Editing an antibody Fv against a group II intron maturase domain

The target is a group II intron maturase-specific domain-containing protein from Actinomycetes, and the sequence used may be just one domain of it. The site is mostly helical, with lysines and arginines set among aromatic and aliphatic side chains.

Target sequence: MHIGYTLGEFARWLNPIIRGWMQYYGAFYRTELYPLLKRINYYLMRWVRKKYRRLKTFKDFHRRWKQVTTAYPLFFAHWKWVQSIW

Starting Fv: VH: QVQLVQSGGEVKKPGASVKVSCKASGYIILEYPISWVRQAPGQGLEWMGWIYELFGKTKYAQKVQGRVSMTIDTHTSTANMELRSLRSDDTAVYYCAKLDDFDDDSSSEEDRVVWGQGTTVTVSS VL: DVVMTQSPLSLPVTLGQPASISCRSSQSLLDDDGNTYLSWFQQRPGQSPRRLIYKVSNRDSGVPDRFSGSGSGTDFTLKISRVEAEDVGVYYCMQDVDDILTFGGGTKVEIK

Co-folded model of the target and the binder:
């Protein structure tokens, strides 16, 4: 994952792609899409902690991850379906 | 382009509160920490705290802890700093700033350091 | 809290001559990621501050190459190789370790 991007740039770039997957696969294969969406969350978590110094040592990061994905479920298109990293 | 535009100057009496606003444009305000820094007349820069809204994290300088509140309104792209129980030594220019360092390979304008124009707060009896 | 000490407090300089500003921290600014988080800011009269240098020695975008930073650990220096009239103002170092930001007291650069 490229450290040169911002979180907003990733959202703008990824959301059309993620939304397309959700629309194309979501009618018949939604639960099979979840492992991919969880994997996206896993890489986003690793990237955010590497990019943003305020978050790299924050020991309750997974709790705050749940809070932010619940509070801002449209920041990434898939967060309304899959908030977990696992 | 990234900009931070602050609210106008204010005159307050001791014991009152002040709220300084900082409107962000050119980036998504919730994804970056916003710092507040003040400068008393003829004095140096003094950091007051930062807020990182996306993950609900704040940090306040010890000197203002208990008197300051920092919030983000994502609908209006506005950072707000409220300082309560004002004293004459709170007279200063107050700045909002996007100050965090990022790695050298960032190509985004959103990663750059930006300061607001400053808001003068005068506390006098 | 980290204490940042700048010297000199006032620096009168002849145009075209070099200037050197010192900043010392009360503890190492080396983070566990291997970076040293020391920045330099310039504040021209009547203006907001602007960043010149980050991570000790990296010039920010649009900063002239006559500005350079150096140092390590607790001892840092900002140099202006040839002072120009537009360099008048106050210069601040700042540390950003442990989520607390601390500015030095400032160095006023003026043309004599």
């Amino acid at each position: 994952m490229h450290i040169g991007y911002t979180l907003g740039e990733f959202a703008r770039w990824l959301n059309p792609i993620i939304r397309g997957w959700m629309q194309y696969y979501g009618a018949f294969y939604r639960t099979e899409l979840y492992p991919l969406l969880k994997r996206i969350n896993y890489y986003l978590m690793r990237w955010v902690r590497k990019k943003y110094r305020r978050l790299k040592t924050f020991k309750d990061f997974h709790r705050r991850w749940k809070q932010v994905t619940t509070a801002y479920p449209l920041f990434f298109a898939h967060w309304k379906w899959v908030q977990s990293i696992w | 382009q990234v900009q931070l535009v602050q609210s106008g100057g204010e005159v307050k009496k001791p014991g009152a509160s002040v709220k300084v606003s900082c409107k962000a444009s050119g980036y998504i305000i919730l994804e970056y920490p916003i710092s507040w820094v003040r400068q008393a007349p003829g004095q140096g820069l003094e950091w007051m705290g930062w807020i990182y809204e996306l993950f609900g994290k704040t940090k306040y300088a010890q000197k203002v802890q208990g008197r300051v509140s920092m919030t983000i309104d994502t609908h209006t792209s506005t950072a707000n700093m409220e300082l309560r129980s004002l004293r004459s030594d709170d007279t200063a220019v107050y700045y909002c700033a996007k100050l965090d360092d990022f790695d050298d390979d960032s190509s985004s304008e959103e990663d750059r350091v930006v300061w607001g124009q400053g808001t003068t707060v005068t506390v006098s009896s | 809290d980290v204490v940042m000490t700048q010297s000199p407090l006032s620096l009168p300089v002849t145009l075209g001559q070099p200037a050197s500003i010192s900043c010392r921290s009360s503890q190492s600014l080396l983070d566990d990621d291997g970076n040293t988080y020391l920045s330099w800011f310039q504040q021209r009269p009547g203006q907001s501050p602007r960043r010149l240098i980050y991570k000790v020695s990296n010039r920010d975008s649009g900063v002239p190459d006559r500005f350079s930073g150096s140092g390590s650990g607790t001892d840092f220096t900002l140099k202006i190789s040839r002072v120009e009239a537009e360099d008048v103002g106050v210069y601040y170092c700042m540390q950003d370790v442990d989520d607390i930001l601390t500015f030095g007291g400032g160095t006023k650069v003026e043309i004599k």

Numbering is sequential along each chain. Binder residues are marked VH or VL, and all others belong to the target. Every structure and outcome here is computed, not measured. Each mutant is built on the current lead and compared with it, beginning with a starting Fv that cannot be placed reliably on the target.

1. What does VH Tyr52→Phe do in CDR-H2? Result: it is predicted to improve binding, and the mutant becomes the current lead. The Fv now has a credible pose, with the new ring against target Tyr52 and Leu55. Dropping the hydroxyl may suit this largely nonpolar spot, though there is no dependable earlier pose for comparison.

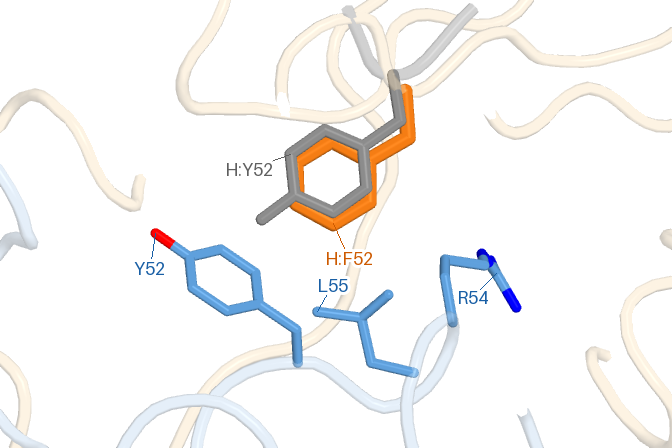
VH Tyr52→Phe near target Tyr52, Arg54 and Leu55, with the old side chain gray, the new one orange and target residues blue. The close-ups each come from a single predicted structure, whose polar contacts are dashed; the text goes by what most predictions agree on, which may be fewer bonds.

2. How does VL Asp96→Asn fare in CDR-L3? Result: it is predicted to be very harmful. The aspartate forms salt bridges with Arg53 and Arg54, plus a backbone hydrogen bond to Arg53, whereas the mutant has no reliable pose. Asparagine is similar in shape but neutral, which points to the charge as important.

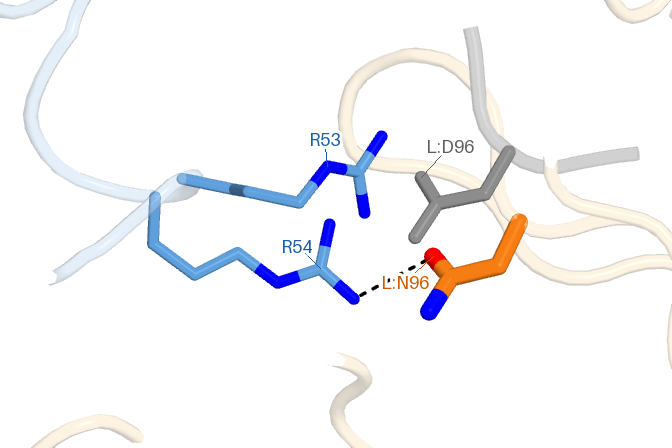
VL Asp96→Asn beside target Arg53 and Arg54.

3. What about VH Leu54→Val + VH Phe55→Trp in CDR-H2? Result: the pair is predicted to impair binding. Valine keeps leucine's contacts with Val68 and Tyr72 and adds Leu7. Tryptophan keeps phenylalanine's with Val48, Leu55 and Val68 and adds Phe61, Arg64 and Trp65. The wider coverage brings no benefit, perhaps because VH Glu31 loses its backbone hydrogen bond to target Tyr52.

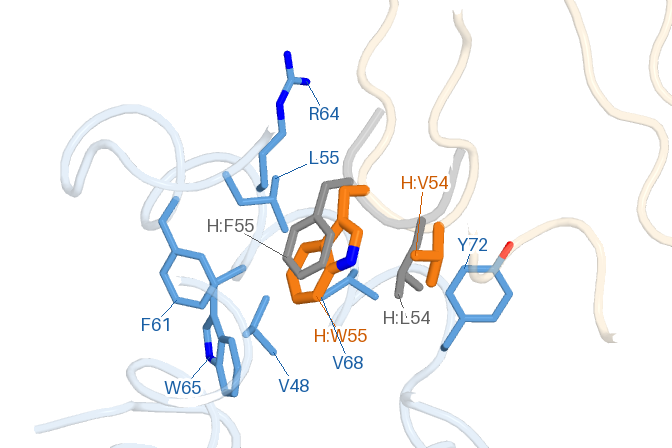
VH Leu54→Val + VH Phe55→Trp among target Val48, Leu55, Phe61, Trp65, Val68 and Tyr72.

4. What comes of VH Tyr32→His + VH Phe55→Ser, in CDR-H1 and CDR-H2? Result: predicted binding improves, and both edits join the current lead. Histidine gives up tyrosine's contact with Thr6, and serine lies against Phe58 instead of Val48, Leu55 and Val68. Meanwhile VH Glu31 gains a hydrogen bond to the Leu7 backbone, VH Ile28 reaches Phe75 and VH Phe52 meets Arg54. Smaller side chains may let the loops reseat, but neither edit can be credited alone.

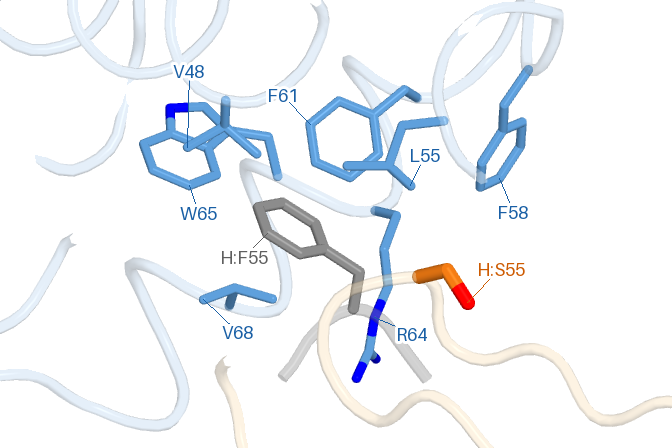
VH Phe55→Ser with target Val48, Leu55, Phe58 and Val68.

5. How is VH Lys57→Trp received in CDR-H2? Result: it is predicted to impair binding severely. The lysine rests against Phe58, and with tryptophan the Fv can no longer be placed with confidence. A rigid double ring may not fit where a flexible chain does.

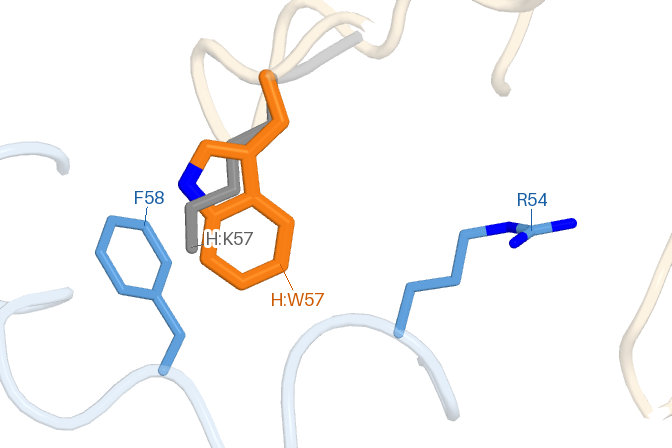
VH Lys57→Trp near target Arg54 and Phe58.

6. What happens with VH Glu31→Val + VH Ser55→Asp? Result: together they are predicted to be very harmful. The CDR-H1 glutamate hydrogen-bonds to the backbone of Leu7 and Gly8, which a valine side chain cannot do, and aspartate puts a charge where serine touches Phe58. Either change could explain why no dependable pose emerges.

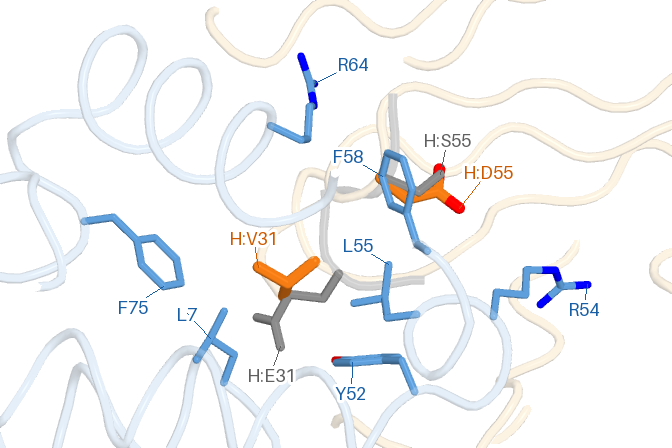
VH Glu31→Val + VH Ser55→Asp with target Leu7, Tyr52, Phe58 and Phe75.

7. Where does VH Phe52→Leu take the design? Result: predicted binding falls sharply, leaving the pose uncertain. Phenylalanine lies against target Tyr52, Arg54 and Leu55. Since leucine and the original tyrosine both do worse, the position seems to favor a flat ring without a polar tip.

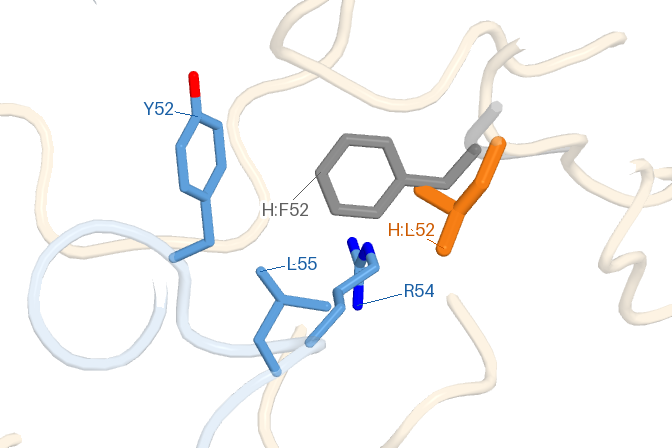
VH Phe52→Leu, overlaid on the earlier pose, with target Tyr52, Arg54 and Leu55.

8. What is the effect of VH Gly56→Leu + VH Asp111→Met, in CDR-H2 and CDR-H3? Result: the combination is predicted to impair binding greatly. Leucine meets Arg64 and Gln67 where glycine only grazed Arg64, but methionine abandons aspartate's salt bridge with Lys51. VH Glu110 takes over that pairing, while VH Glu31 loses its hydrogen bond to Leu7. This mutant cannot apportion the blame.

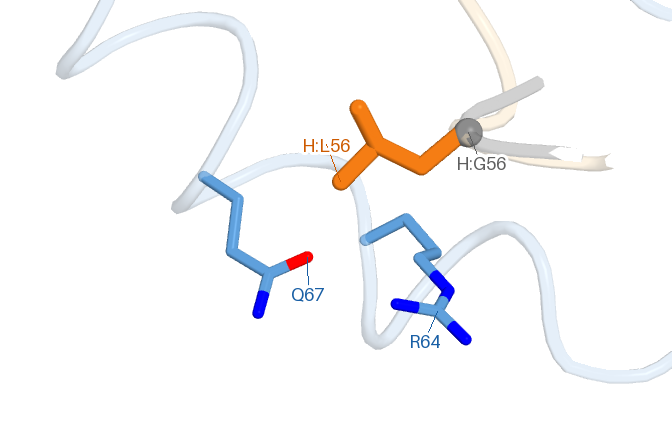
VH Gly56→Leu beside target Arg64 and Gln67.

9. How do VH Ser108→Thr + VL Asp31→Ala perform, in CDR-H3 and CDR-L1? Result: they are predicted to be harmful. Serine's hydrogen bond to Glu9 and aspartate's salt bridge with Lys56 both go, and neither replacement holds a lasting contact. Either polar link could account for the drop.

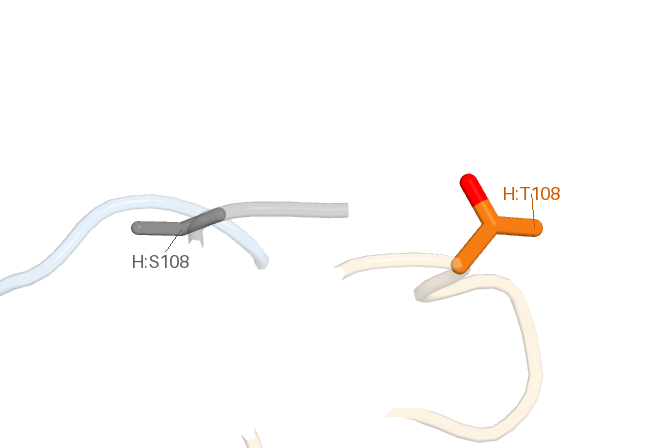
VH Ser108→Thr, with the old binder overlaid on the new pose and no target residue near enough to draw.

10. What does VH Asp105→Leu do in CDR-H3? Result: it is predicted to be harmless but no real gain, so the current lead stays. Neither side chain engages the target consistently. Elsewhere, a salt bridge appears between VH Asp100 and Arg54, while VL Asp33 and VL Tyr37 lose polar links to Lys56 and Arg53.

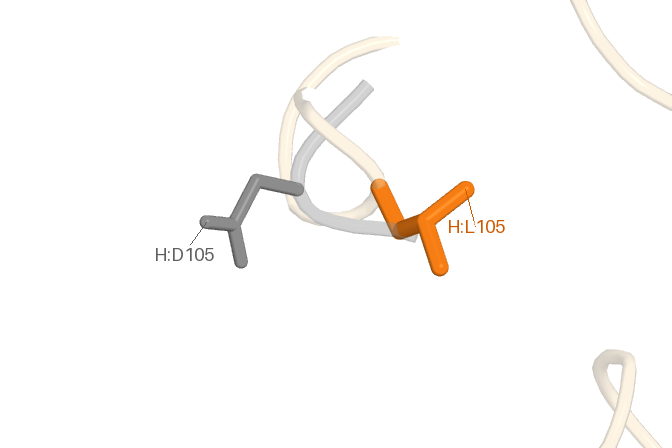
VH Asp105→Leu, with no target residue in range.

11. What follows from VH Thr58→Gln + VL Asp99→Asn, in CDR-H2 and CDR-L3? Result: the pair is predicted to be helpful and is carried forward. VH position 58 stays clear of the target either way. The VL asparagine hydrogen-bonds to Arg54 in place of a salt bridge, and VH Asp100 now pairs with that arginine. The contacts do not clearly explain the gain.

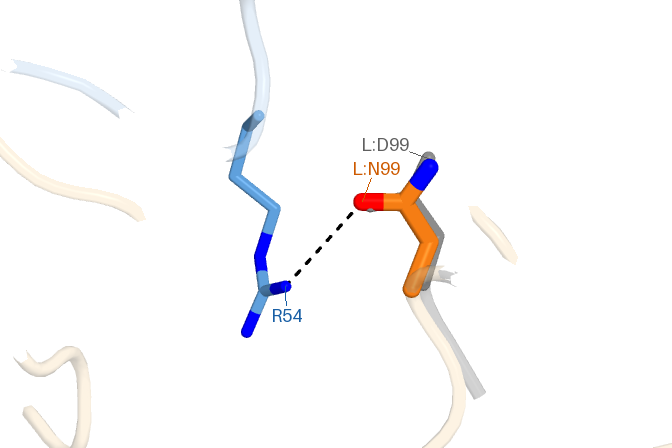
VL Asp99→Asn next to target Arg54.

12. How does VH Asp103→Phe play out in CDR-H3? Result: it is predicted to improve binding, giving a new current lead. Aspartate only brushes Ile3, whereas phenylalanine nestles against Lys50, Lys51, Tyr52, Arg53 and Lys56 and forms a backbone-to-backbone hydrogen bond with Lys51. VH Asp101 also gains hydrogen bonds to the backbone of Arg53 and Arg54, although VH Asp100 loses its salt bridge. Long basic side chains offer nonpolar stems as well as charge, which probably suits the ring.

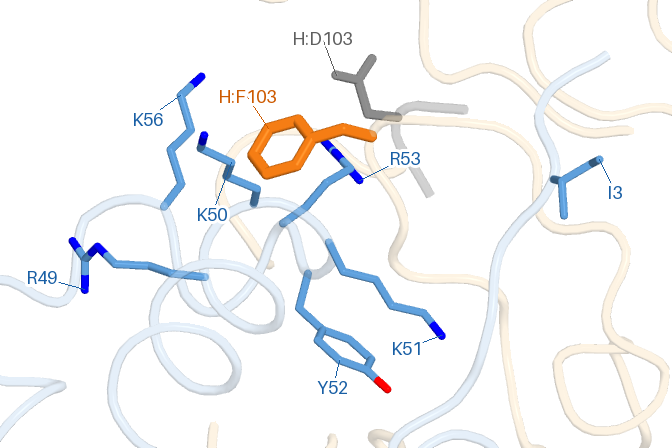
VH Asp103→Phe with target Ile3, Lys50, Lys51, Tyr52, Arg53 and Lys56.

13. What about VH Asp101→Ala + VH Ser106→Asn, both in CDR-H3? Result: a large loss of binding is predicted. Alanine retains none of aspartate's hydrogen bonds to Arg53 and Arg54, nor its salt bridge with Arg54. VH position 106 only skims the target, near Gly4, before and after. The lost aspartate is the likelier cause, though it is not tested alone.

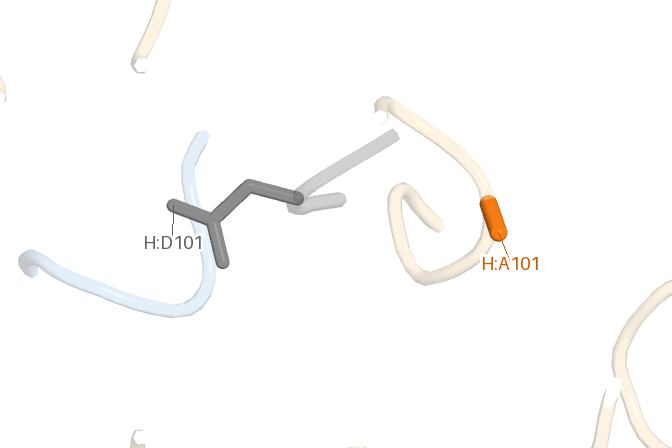
VH Asp101→Ala, with the old binder overlaid on the new pose and no target residue close enough to show.

14. How does VL Asp96→Thr compare with the current lead? Result: it is predicted to be very harmful. Threonine manages a hydrogen bond to Arg54, but the salt bridges with Arg53 and Arg54 vanish, as do VH Asp101's hydrogen bonds to their backbone. As with asparagine, a neutral polar group appears to be a poor substitute for the charge.

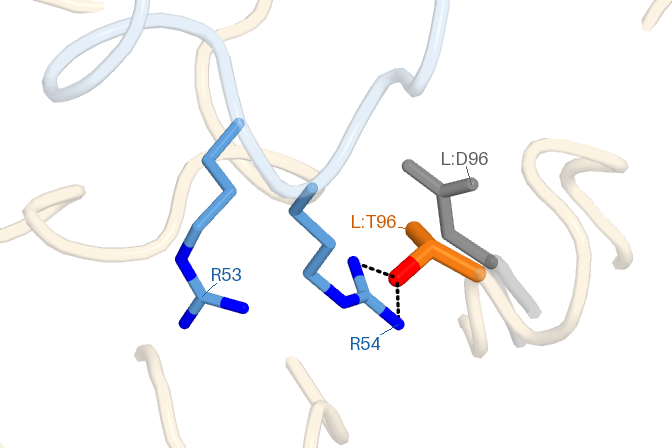
VL Asp96→Thr beside target Arg53 and Arg54.

15. What does VH Glu31→Leu bring to CDR-H1? Result: it is predicted to impair binding badly, with no trustworthy pose. Leucine could in principle keep glutamate's contact with Leu7, but its side chain cannot hydrogen-bond to the Leu7 and Gly8 backbone. Those bonds look important, which also fits the earlier mutant carrying valine here.

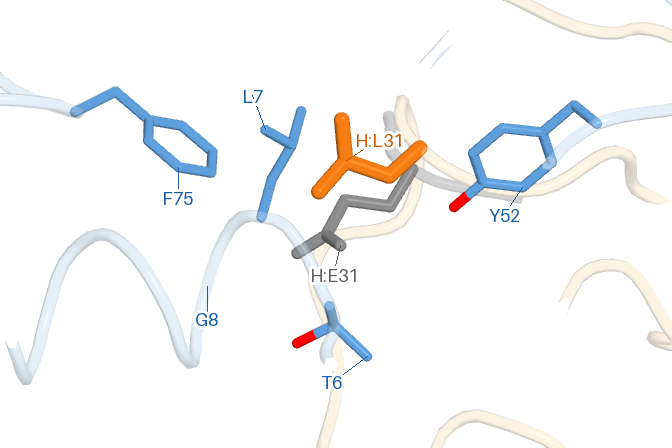
VH Glu31→Leu, overlaid on the earlier pose, with target Thr6, Leu7, Gly8 and Tyr52.

16. And VH Leu30→Asn, next door in CDR-H1? Result: predicted binding drops steeply, and the Fv's placement becomes uncertain. Leucine sits against Tyr72 and Phe75, and a small polar amide is probably a poor partner for those rings.

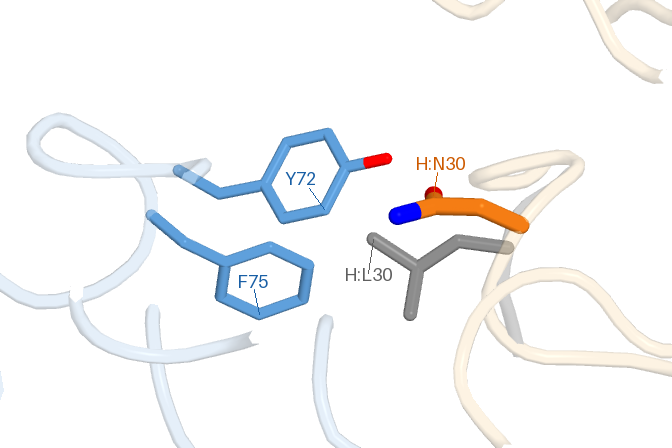
VH Leu30→Asn, overlaid on the earlier pose, with target Tyr72 and Phe75.

17. What happens with VH Leu54→Tyr in CDR-H2? Result: the edit is predicted to be very harmful, leaving no convincing pose. In the current lead, leucine fits among Val48, Phe61, Trp65 and Val68, with a backbone hydrogen bond to Arg64. Tyrosine may be too long or too polar for this hydrophobic pocket.

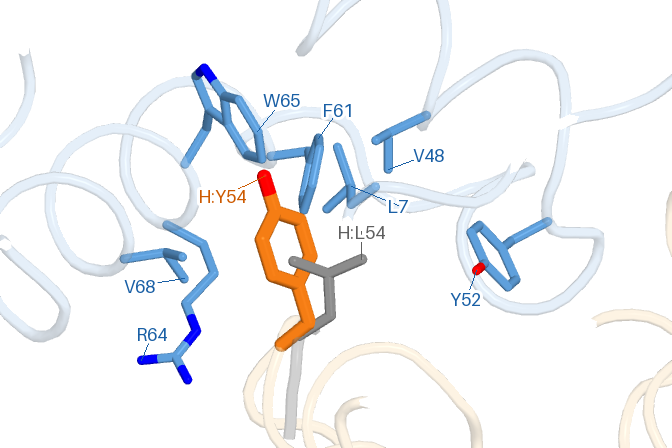
VH Leu54→Tyr, overlaid on the earlier pose, with target Val48, Phe61, Arg64, Trp65 and Val68.

18. What does VH Gly56→Leu do by itself? Result: it is predicted to impair binding greatly. Leucine reaches Gln67 and Val68, but VH Glu53 loses its salt bridge and backbone hydrogen bond with Arg64, VH Leu54 leaves Val48, and VH Lys57 comes close to the like-charged Arg64. Glycine probably permits a loop shape that leucine disturbs, which may also explain the earlier double mutant containing this edit.

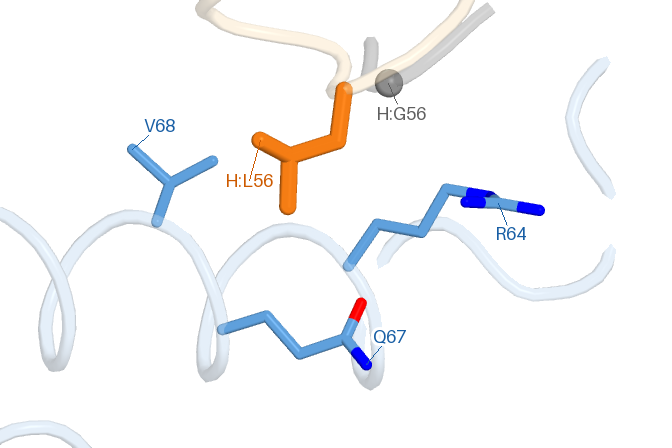
VH Gly56→Leu near target Arg64, Gln67 and Val68.

The best design is mutant 12, which carries VH Tyr32→His + VH Tyr52→Phe + VH Phe55→Ser + VH Thr58→Gln + VH Asp103→Phe + VL Asp99→Asn. It is predicted to bind far better than the starting Fv, and its interface is modelled with confidence.

Final Fv: VH: QVQLVQSGGEVKKPGASVKVSCKASGYIILEHPISWVRQAPGQGLEWMGWIFELSGKQKYAQKVQGRVSMTIDTHTSTANMELRSLRSDDTAVYYCAKLDDFFDDSSSEEDRVVWGQGTTVTVSS VL: DVVMTQSPLSLPVTLGQPASISCRSSQSLLDDDGNTYLSWFQQRPGQSPRRLIYKVSNRDSGVPDRFSGSGSGTDFTLKISRVEAEDVGVYYCMQDVDNILTFGGGTKVEIK

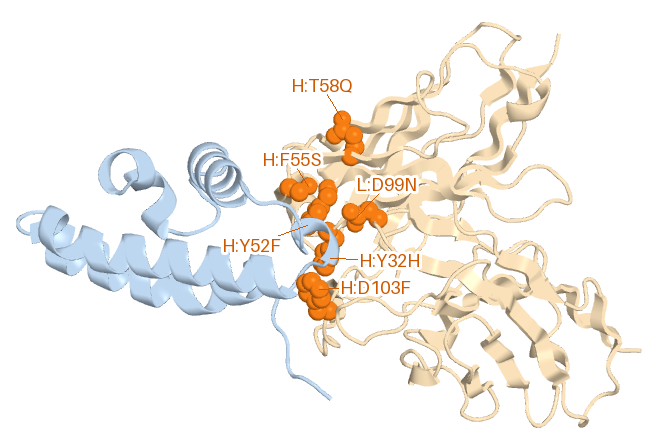
The whole final complex, with the target pale blue, the binder pale orange and side chains that differ from the start as orange spheres.

So what does this target want? At its basic stretch, the predictions favor acid and ring together: VL Asp96, and probably VH Asp101, at Arg53 and Arg54, with VH Phe103 along the neighboring side chains and VH Phe52 against target Tyr52, Arg54 and Leu55. They favor leucine at VH 30 for Tyr72 and Phe75, leucine at VH 54 for the pocket around Trp65, and glutamate at VH 31 for the Leu7 and Gly8 backbone.

The predictions argue against neutralizing VL Asp96, making VH Glu31 hydrophobic, making VH Leu30 polar, or adding bulk at VH 54, 56 or 57. Glycine at VH 56 is worth keeping, and serine at VH 55 works as part of a pair of edits. Not every acid is needed, since VH 103, VH 105 and VL 99 all do without one. The favored charges are those with a well-placed partner on the target.